The starting design is an 85-residue minibinder set against an IrrE N-terminal-like domain-containing protein.

Target sequence: MILLSHYEELLTKNEHIKIKDTHSLPNGYSGFYKDGVILIDKNLSERRKAEVLYEELAHHKLTYGNILDQSKDINRKFENYARRYGYEAALPLRIIMEAHNYGVSNLYELAEYVQLSEKYIAEILKHYKNKYGIGTNYGEYLITFDPLRVFKYKEI

Starting binder sequence: QSLIIVQLESLEEMRALLKYVKENGKKIKKIFVAFLFTEEEFEETFSPEEKKEFYDLIKKIRKAAKKFGIPLRFFFPLSGKFSFN

Modelled complex:
Amino acid sequence: MILLSHYEELLTKNEHIKIKDTHSLPNGYSGFYKDGVILIDKNLSERRKAEVLYEELAHHKLTYGNILDQSKDINRKFENYARRYGYEAALPLRIIMEAHNYGVSNLYELAEYVQLSEKYIAEILKHYKNKYGIGTNYGEYLITFDPLRVFKYKEI
Amino acid sequence: QSLIIVQLESLEEMRALLKYVKENGKKIKKIFVAFLFTEEEFEETFSPEEKKEFYDLIKKIRKAAKKFGIPLRFFFPLSGKFSFN
Repeated sequence: MILLSHYEELLTKNEHIKIKDTHSLPNGYSGFYKDGVILIDKNLSERRKAEVLYEELAHHKLTYGNILDQSKDINRKFENYARRYGYEAALPLRIIMEAHNYGVSNLYELAEYVQLSEKYIAEILKHYKNKYGIGTNYGEYLITFDPLRVFKYKEI
Repeated sequence: QSLIIVQLESLEEMRALLKYVKENGKKIKKIFVAFLFTEEEFEETFSPEEKKEFYDLIKKIRKAAKKFGIPLRFFFPLSGKFSFN
């Protein structure tokens, strides 16, 4: 039984970081870091809030202090690195295996299982495809990323 | 020196893999073979002759990979329809 959204669970796991929903973000920002506080756009859906928070947590972890200047710090290289880190935090290979074992059979069901948008999951799978190519080994399994499939090792 | 992940759905592709390993084995670091049919589908759709050739090809591919010291694993899709893009 799931009583908390993915965003709410993520907040619980990160109680040591001050995270606040706000209407006051500059136009065009869904999340922002200022003065020790991660700010998330209050109008976002719960799933979108979780997605944005993963990226902001990655920024926080990768940069100690105020890396994102309010007015100008869109460093494309840094943003790409933080985004990739956030992708793997949001949908690690372990969770892909759990979803498979639960009986998830399509993108909609995966989105419902993990409480993230289908669009965001597609971005994560593209990231994994770029990182690993066709697929990667996970214990006795092989996970491929286009299409997303799980295979099991068989000694033959 | 590269990992090769090969997705196969036919005996023809298995024969092609065998030829590729024999001709290029020095350049291969590891092979993962992912069949695009489940074990159930294999049992239901392959003729006895095809099943025999399948296992003969498995043995030949393994022998070829061993000759070059190439780790080799075979994988079948799990049931549950976890396949989408």

The binder's third strand pairs with a target strand, with binder F74 and F76 making backbone hydrogen bonds to target K154 and K152. Between them, binder F75 lies against target Y141, L142 and F151 through Y153. The binder's third helix meets target I156, and its tail rests F82 and F84 on a largely nonpolar surface that includes target I96, V104, L107 and L148.

All structures and changes in binding described here are computed predictions, not observations. Each round alters the template, meaning the best design so far, and is judged against it.

Problem. What follows from swapping F to W at position 74 and F to M at position 75, both in the binder's third strand?

Solution. The variant is predicted to bind far more weakly. In the template, F74 touches target I156 and F75 covers the patch around target F151. The variant has no reliable placement, so its contacts are unknown and neither swap can be singled out.

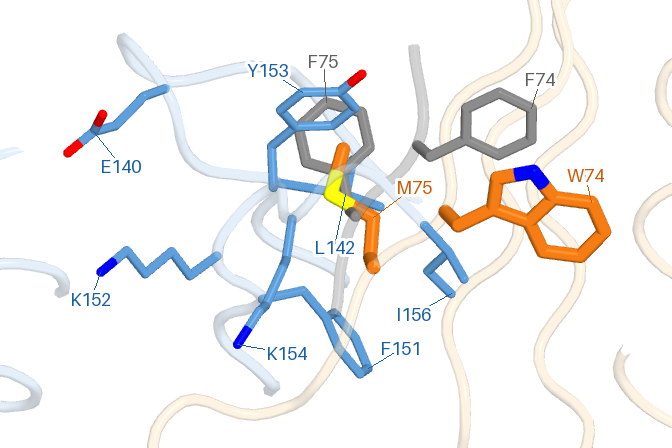
F to W at 74 and F to M at 75 near target L142, F151 and I156, with old side chains gray, new ones orange and target residues blue. These views use one predicted model apiece and draw its polar contacts as dashes; the text counts only contacts that most of the models share.

Problem. In the binder's tail, what do L to I at position 78 and F to P at position 82 do?

Solution. The modelled interface deteriorates sharply. Binder L78 and F82 both lean on target H100 and V150 in the template, but the variant finds no dependable pose. A branch close to the backbone and a rigid proline might each distort the loop, though that is conjecture.

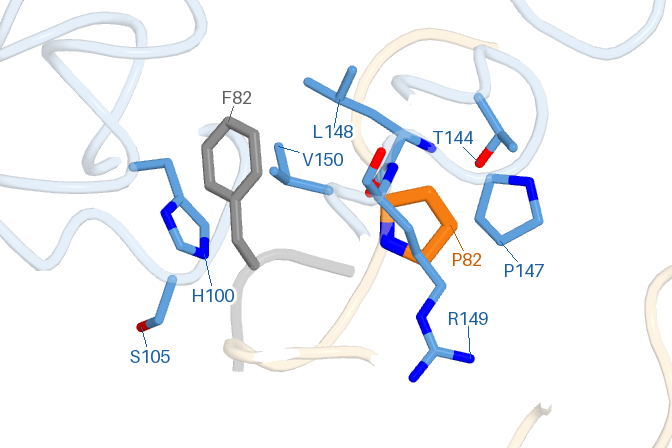
F to P at 82, overlaid on the template's pose, near target H100, L148 and V150.

Problem. How does the binder fare with F to I at strand position 75 and L to F at loop position 78?

Solution. A large loss is predicted. Both original side chains touch target Y141 and K152, so the swaps reshape adjoining parts of one surface. Their replacements cannot be placed with confidence, and the blame cannot be divided.

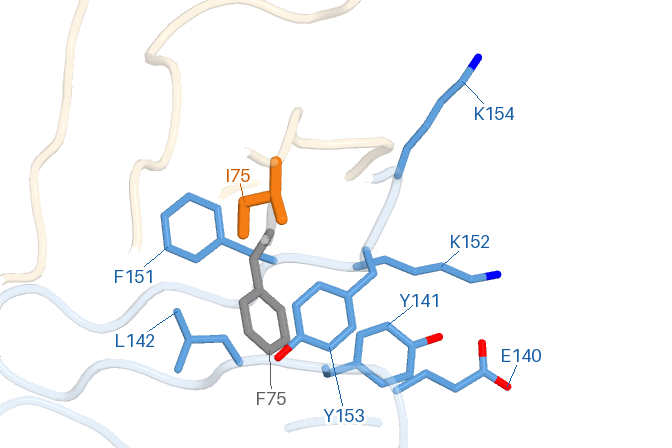
F to I at 75, beside target Y141, L142 and F151.

Problem. What happens with L to E at position 78, just past the binder's third strand?

Solution. The swap is computed to be favorable. Leucine lies against target H100, Y141 and K152, with a backbone hydrogen bond to V150. Glutamate keeps only the K152 packing and now hydrogen-bonds to H100, which suggests that an acid suits the space between these polar, basic side chains.

Elsewhere, binder L36 reaches target R149 and binder K81 reaches H100, while binder S83 leaves R149 and F84 loses its backbone bond to target L148. E78 joins the template.

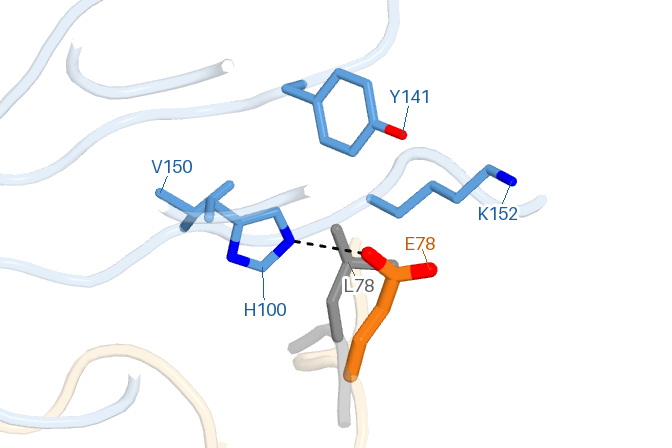
L to E at 78, with target H100, Y141, V150 and K152.

Problem. What is the effect of F to L at binder position 75 by itself?

Solution. Binding is predicted to be much weaker, and no trustworthy pose emerges. This time the loss belongs to one swap. Leucine is also hydrophobic, so the patch formed by target Y141, L142 and F151 probably needs the particular size and flat shape of phenylalanine.

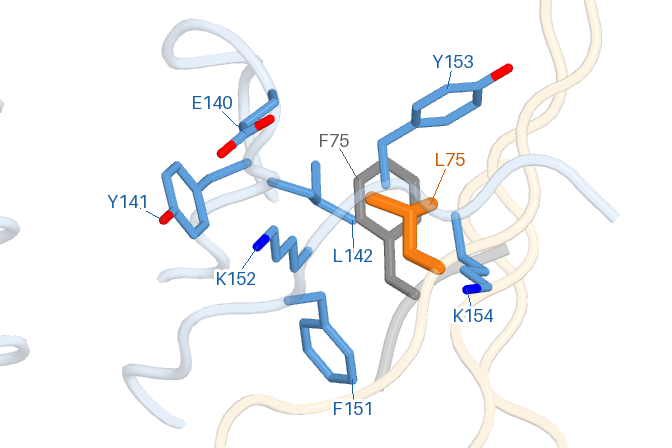
F to L at 75, among target Y141, L142, F151 and Y153.

Problem. What comes of F to Q at position 32, in the binder's second strand, with I to V at position 58, in its third helix?

Solution. The modelled interface improves. F32 rests on target N137 and L142, whereas Q32 hydrogen-bonds to N137, a natural pairing of two amides. V58 keeps the isoleucine's contact with target I156, and binder F84 loses one with target L125. The new bond is a plausible cause, but the swaps are not tested apart. Both are carried forward.

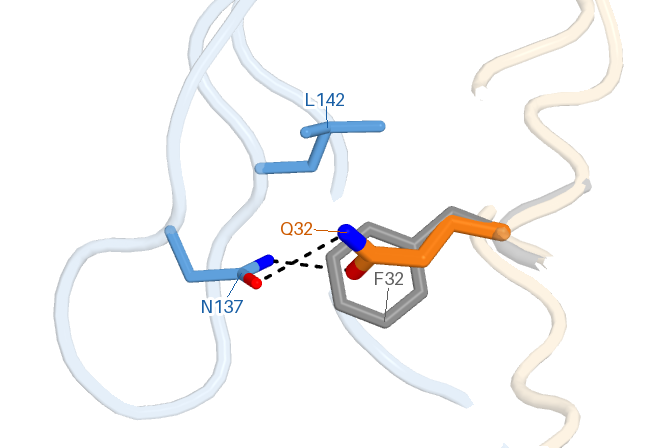
F to Q at 32, next to target N137 and L142.

Problem. How does the template respond to R to Y at helix position 62 together with F to L at position 75?

Solution. The pair is computed to be strongly unfavorable. Binder R62 hydrogen-bonds to the backbone of target I156, which Y62 only grazes, although binder Y55 now touches that residue. L75 keeps most of the phenylalanine's partners but misses target Y141. Given round 5, the leucine may be enough to explain the result.

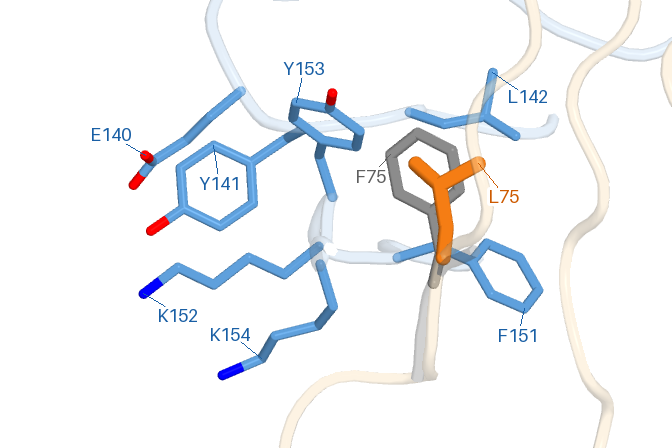
F to L at 75, with target Y141, L142, F151 and K152.

Problem. Two binder side chains grow, with L to F at loop position 36 and F to W at position 75. What results?

Solution. The predicted loss is large. W75 keeps the old partners and adds target E140. F36 trades leucine's packing on target R149 and F151 for a backbone hydrogen bond to R149. Binder Q7 loses hold of both those residues, while S83 regains R149. The extra bulk may disturb the fit around F151.

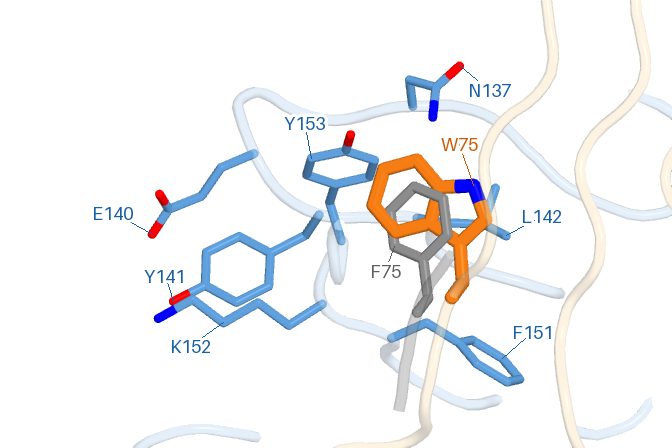
F to W at 75, near target E140, Y141, L142 and F151.

Problem. What about F to D at position 74, in the binder's pairing strand, and K to H at position 81, in its tail?

Solution. The modelled interface deteriorates badly. Template residues F74 and K81 touch target I156 and H100 respectively, but the variant's position is too uncertain to read new contacts. Aspartate is a poor strand former and a poor partner for isoleucine, which makes it a suspect without clearing H81.

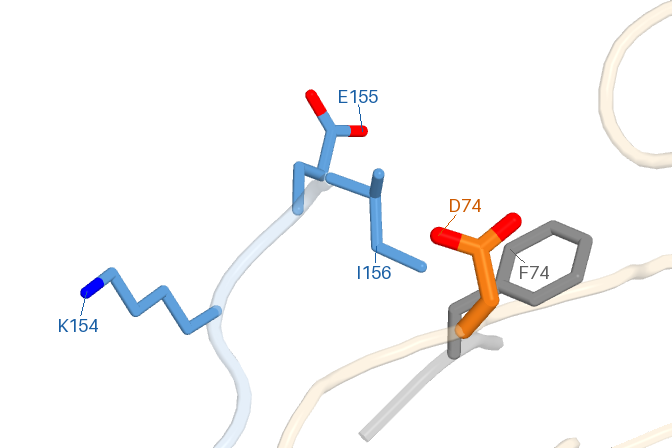
F to D at 74, beside target K154, E155 and I156.

Problem. What changes with K to R at position 81 and F to Y at position 82, neighbors in the binder's tail?

Solution. Predicted binding stays about level. R81 gives up target H100 and merely brushes S105. Y82 still lies on target H100, V104, L148 and V150, and hydrogen-bonds to the backbones of I96 and H100, but loses other contacts, including a backbone bond to V104. Gains and losses may cancel, and the template stands.

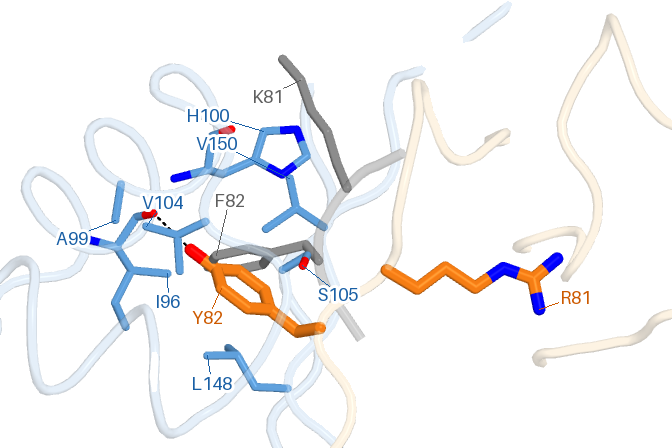
K to R at 81 and F to Y at 82, near target I96, H100, V104 and S105.

Problem. How does the smaller side chain of F to L at binder position 82 fare?

Solution. The computed change is negligible. Leucine retains target H100, V104 and L148 and the backbone bond to V104, while letting go of I96, A99, R149 and V150. Binder E78 gains contacts with target H100 and Y141, as binder Q7 and L36 lose theirs with R149. A ring seems dispensable here, but the swap is not kept.

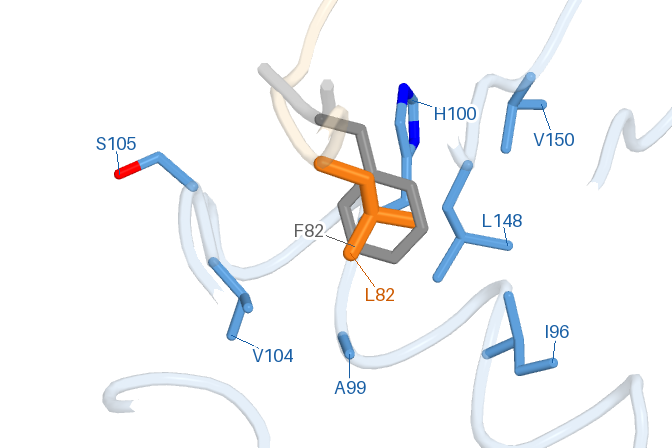
F to L at 82, with target H100, V104 and L148.

Problem. What does L to F at binder position 36 do on its own?

Solution. The variant is predicted to bind more weakly. F36 touches target R149 but loses F151, and binder Q7 again parts from both, even as S83 picks up R149. The ring probably fits this corner less well than leucine. The loss is smaller than in round 8, implying that W75 carries a cost of its own.

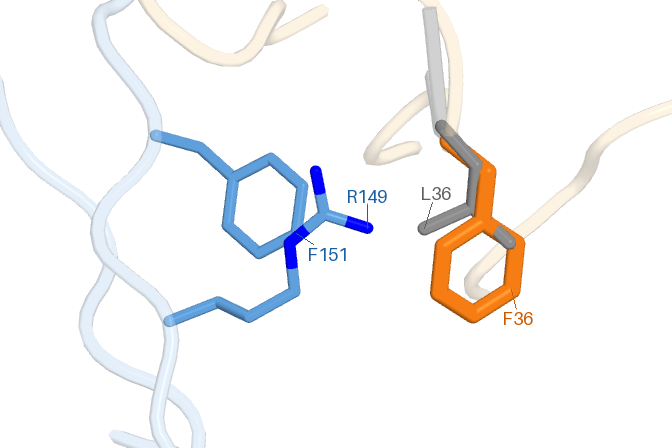
L to F at 36, against target R149 and F151.

Problem. What follows from F to M at strand position 76 combined with F to Y at position 82?

Solution. The modelled interface is neither better nor worse. M76 preserves the backbone bond to target K152 and the packing on K154, but leaves I156, which binder F35 and Y55 now touch. Binder E39 stops packing on K154, and Y82 only skims target L148 through V150. The contacts do not clearly explain why so little changes, and neither swap is adopted.

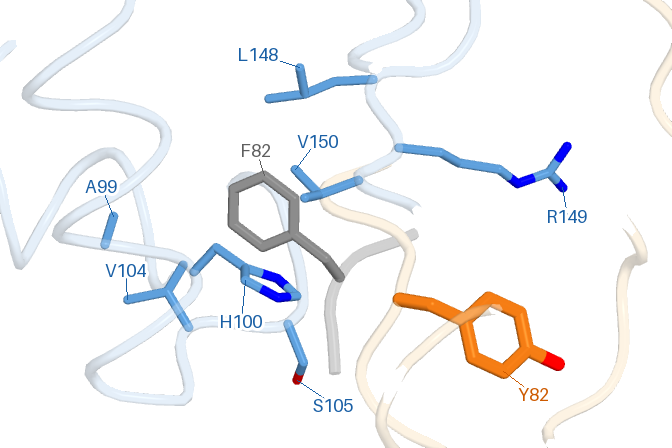
F to Y at 82, near target L148, R149 and V150.

Problem. What is the effect of F to V at position 74 in the binder's third strand?

Solution. Binding is predicted to be essentially unchanged. Valine keeps both the backbone bond to target K154 and the contact with I156. A compact, strand-favoring hydrophobic residue apparently suffices, though the template retains F74.

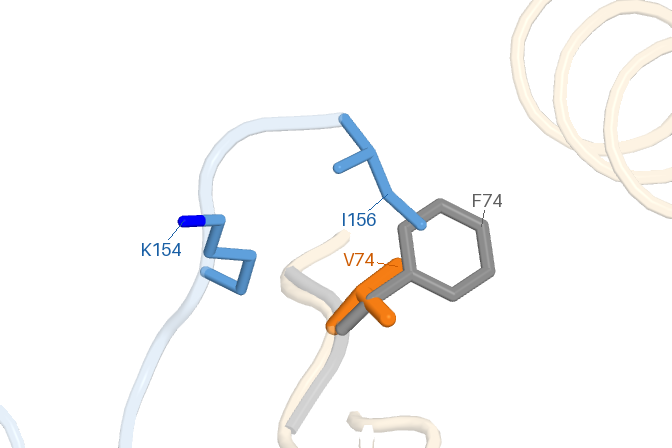
F to V at 74, beside target K154 and I156.

Problem. What happens with Q to E at position 7, in the binder's first strand, and S to N at position 79, in its tail?

Solution. The result is a predicted gain. Q7 hydrogen-bonds to target R149 and rests on F151. E7 stays on F151, forms a salt bridge with R149 and hydrogen-bonds to target T144. N79 lightly brushes target H100 and G103, where serine has no lasting contact.

Binder S83, F84 and N85 gain contacts with target R149, V104 and D146 respectively, while binder F75 loses Y141, E78 loses its bond to H100 and K81 leaves H100. Charge pairing with R149 is the likeliest explanation, although the swaps are not separated. Both are kept.

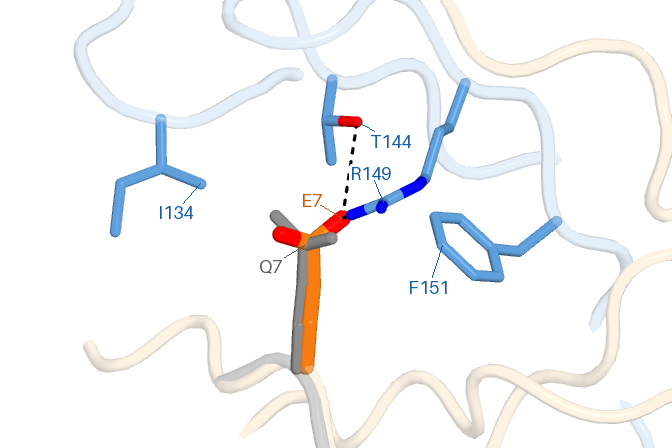
Q to E at 7, with target T144, R149 and F151.

The best design carries E7, Q32, V58, E78 and N79. It has a confidently modelled interface and is predicted to bind far more tightly than the start.

Final binder sequence: QSLIIVELESLEEMRALLKYVKENGKKIKKIQVAFLFTEEEFEETFSPEEKKEFYDLVKKIRKAAKKFGIPLRFFFPENGKFSFN

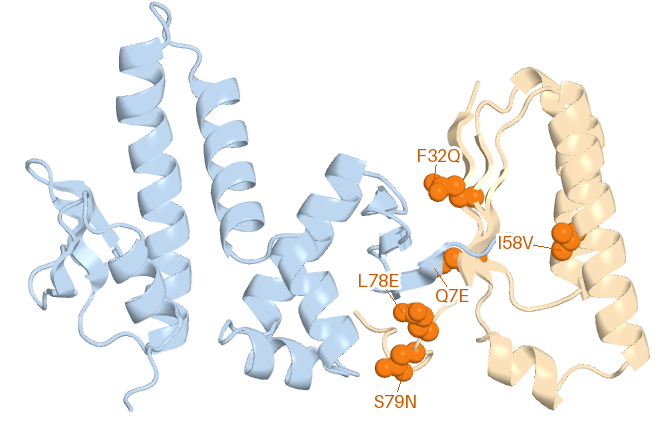
The final complex, with the target pale blue, the binder pale orange and side chains that differ from the start as orange spheres.

The predictions favor a binder that pairs its strand with target K152 and K154 and holds phenylalanine at position 75, over target L142 and F151. Leucine there is costly, and every variant with methionine, isoleucine or tryptophan there also does badly. Position 36 prefers leucine to phenylalanine. Positions 74 and 82 are more forgiving, accepting valine and leucine respectively, while F84, never varied, stays on the nonpolar surface around target L107 and L148.

Around this core, the predictions favor matched polar partners: glutamate at 78 for target K152 and, on evidence from paired swaps, glutamate at 7 for R149 and glutamine at 32 for N137. Tryptophan or aspartate at 74, proline at 82 and the loss of R62 appear only in unfavorable pairs, so they call for caution, though their individual effects remain unresolved.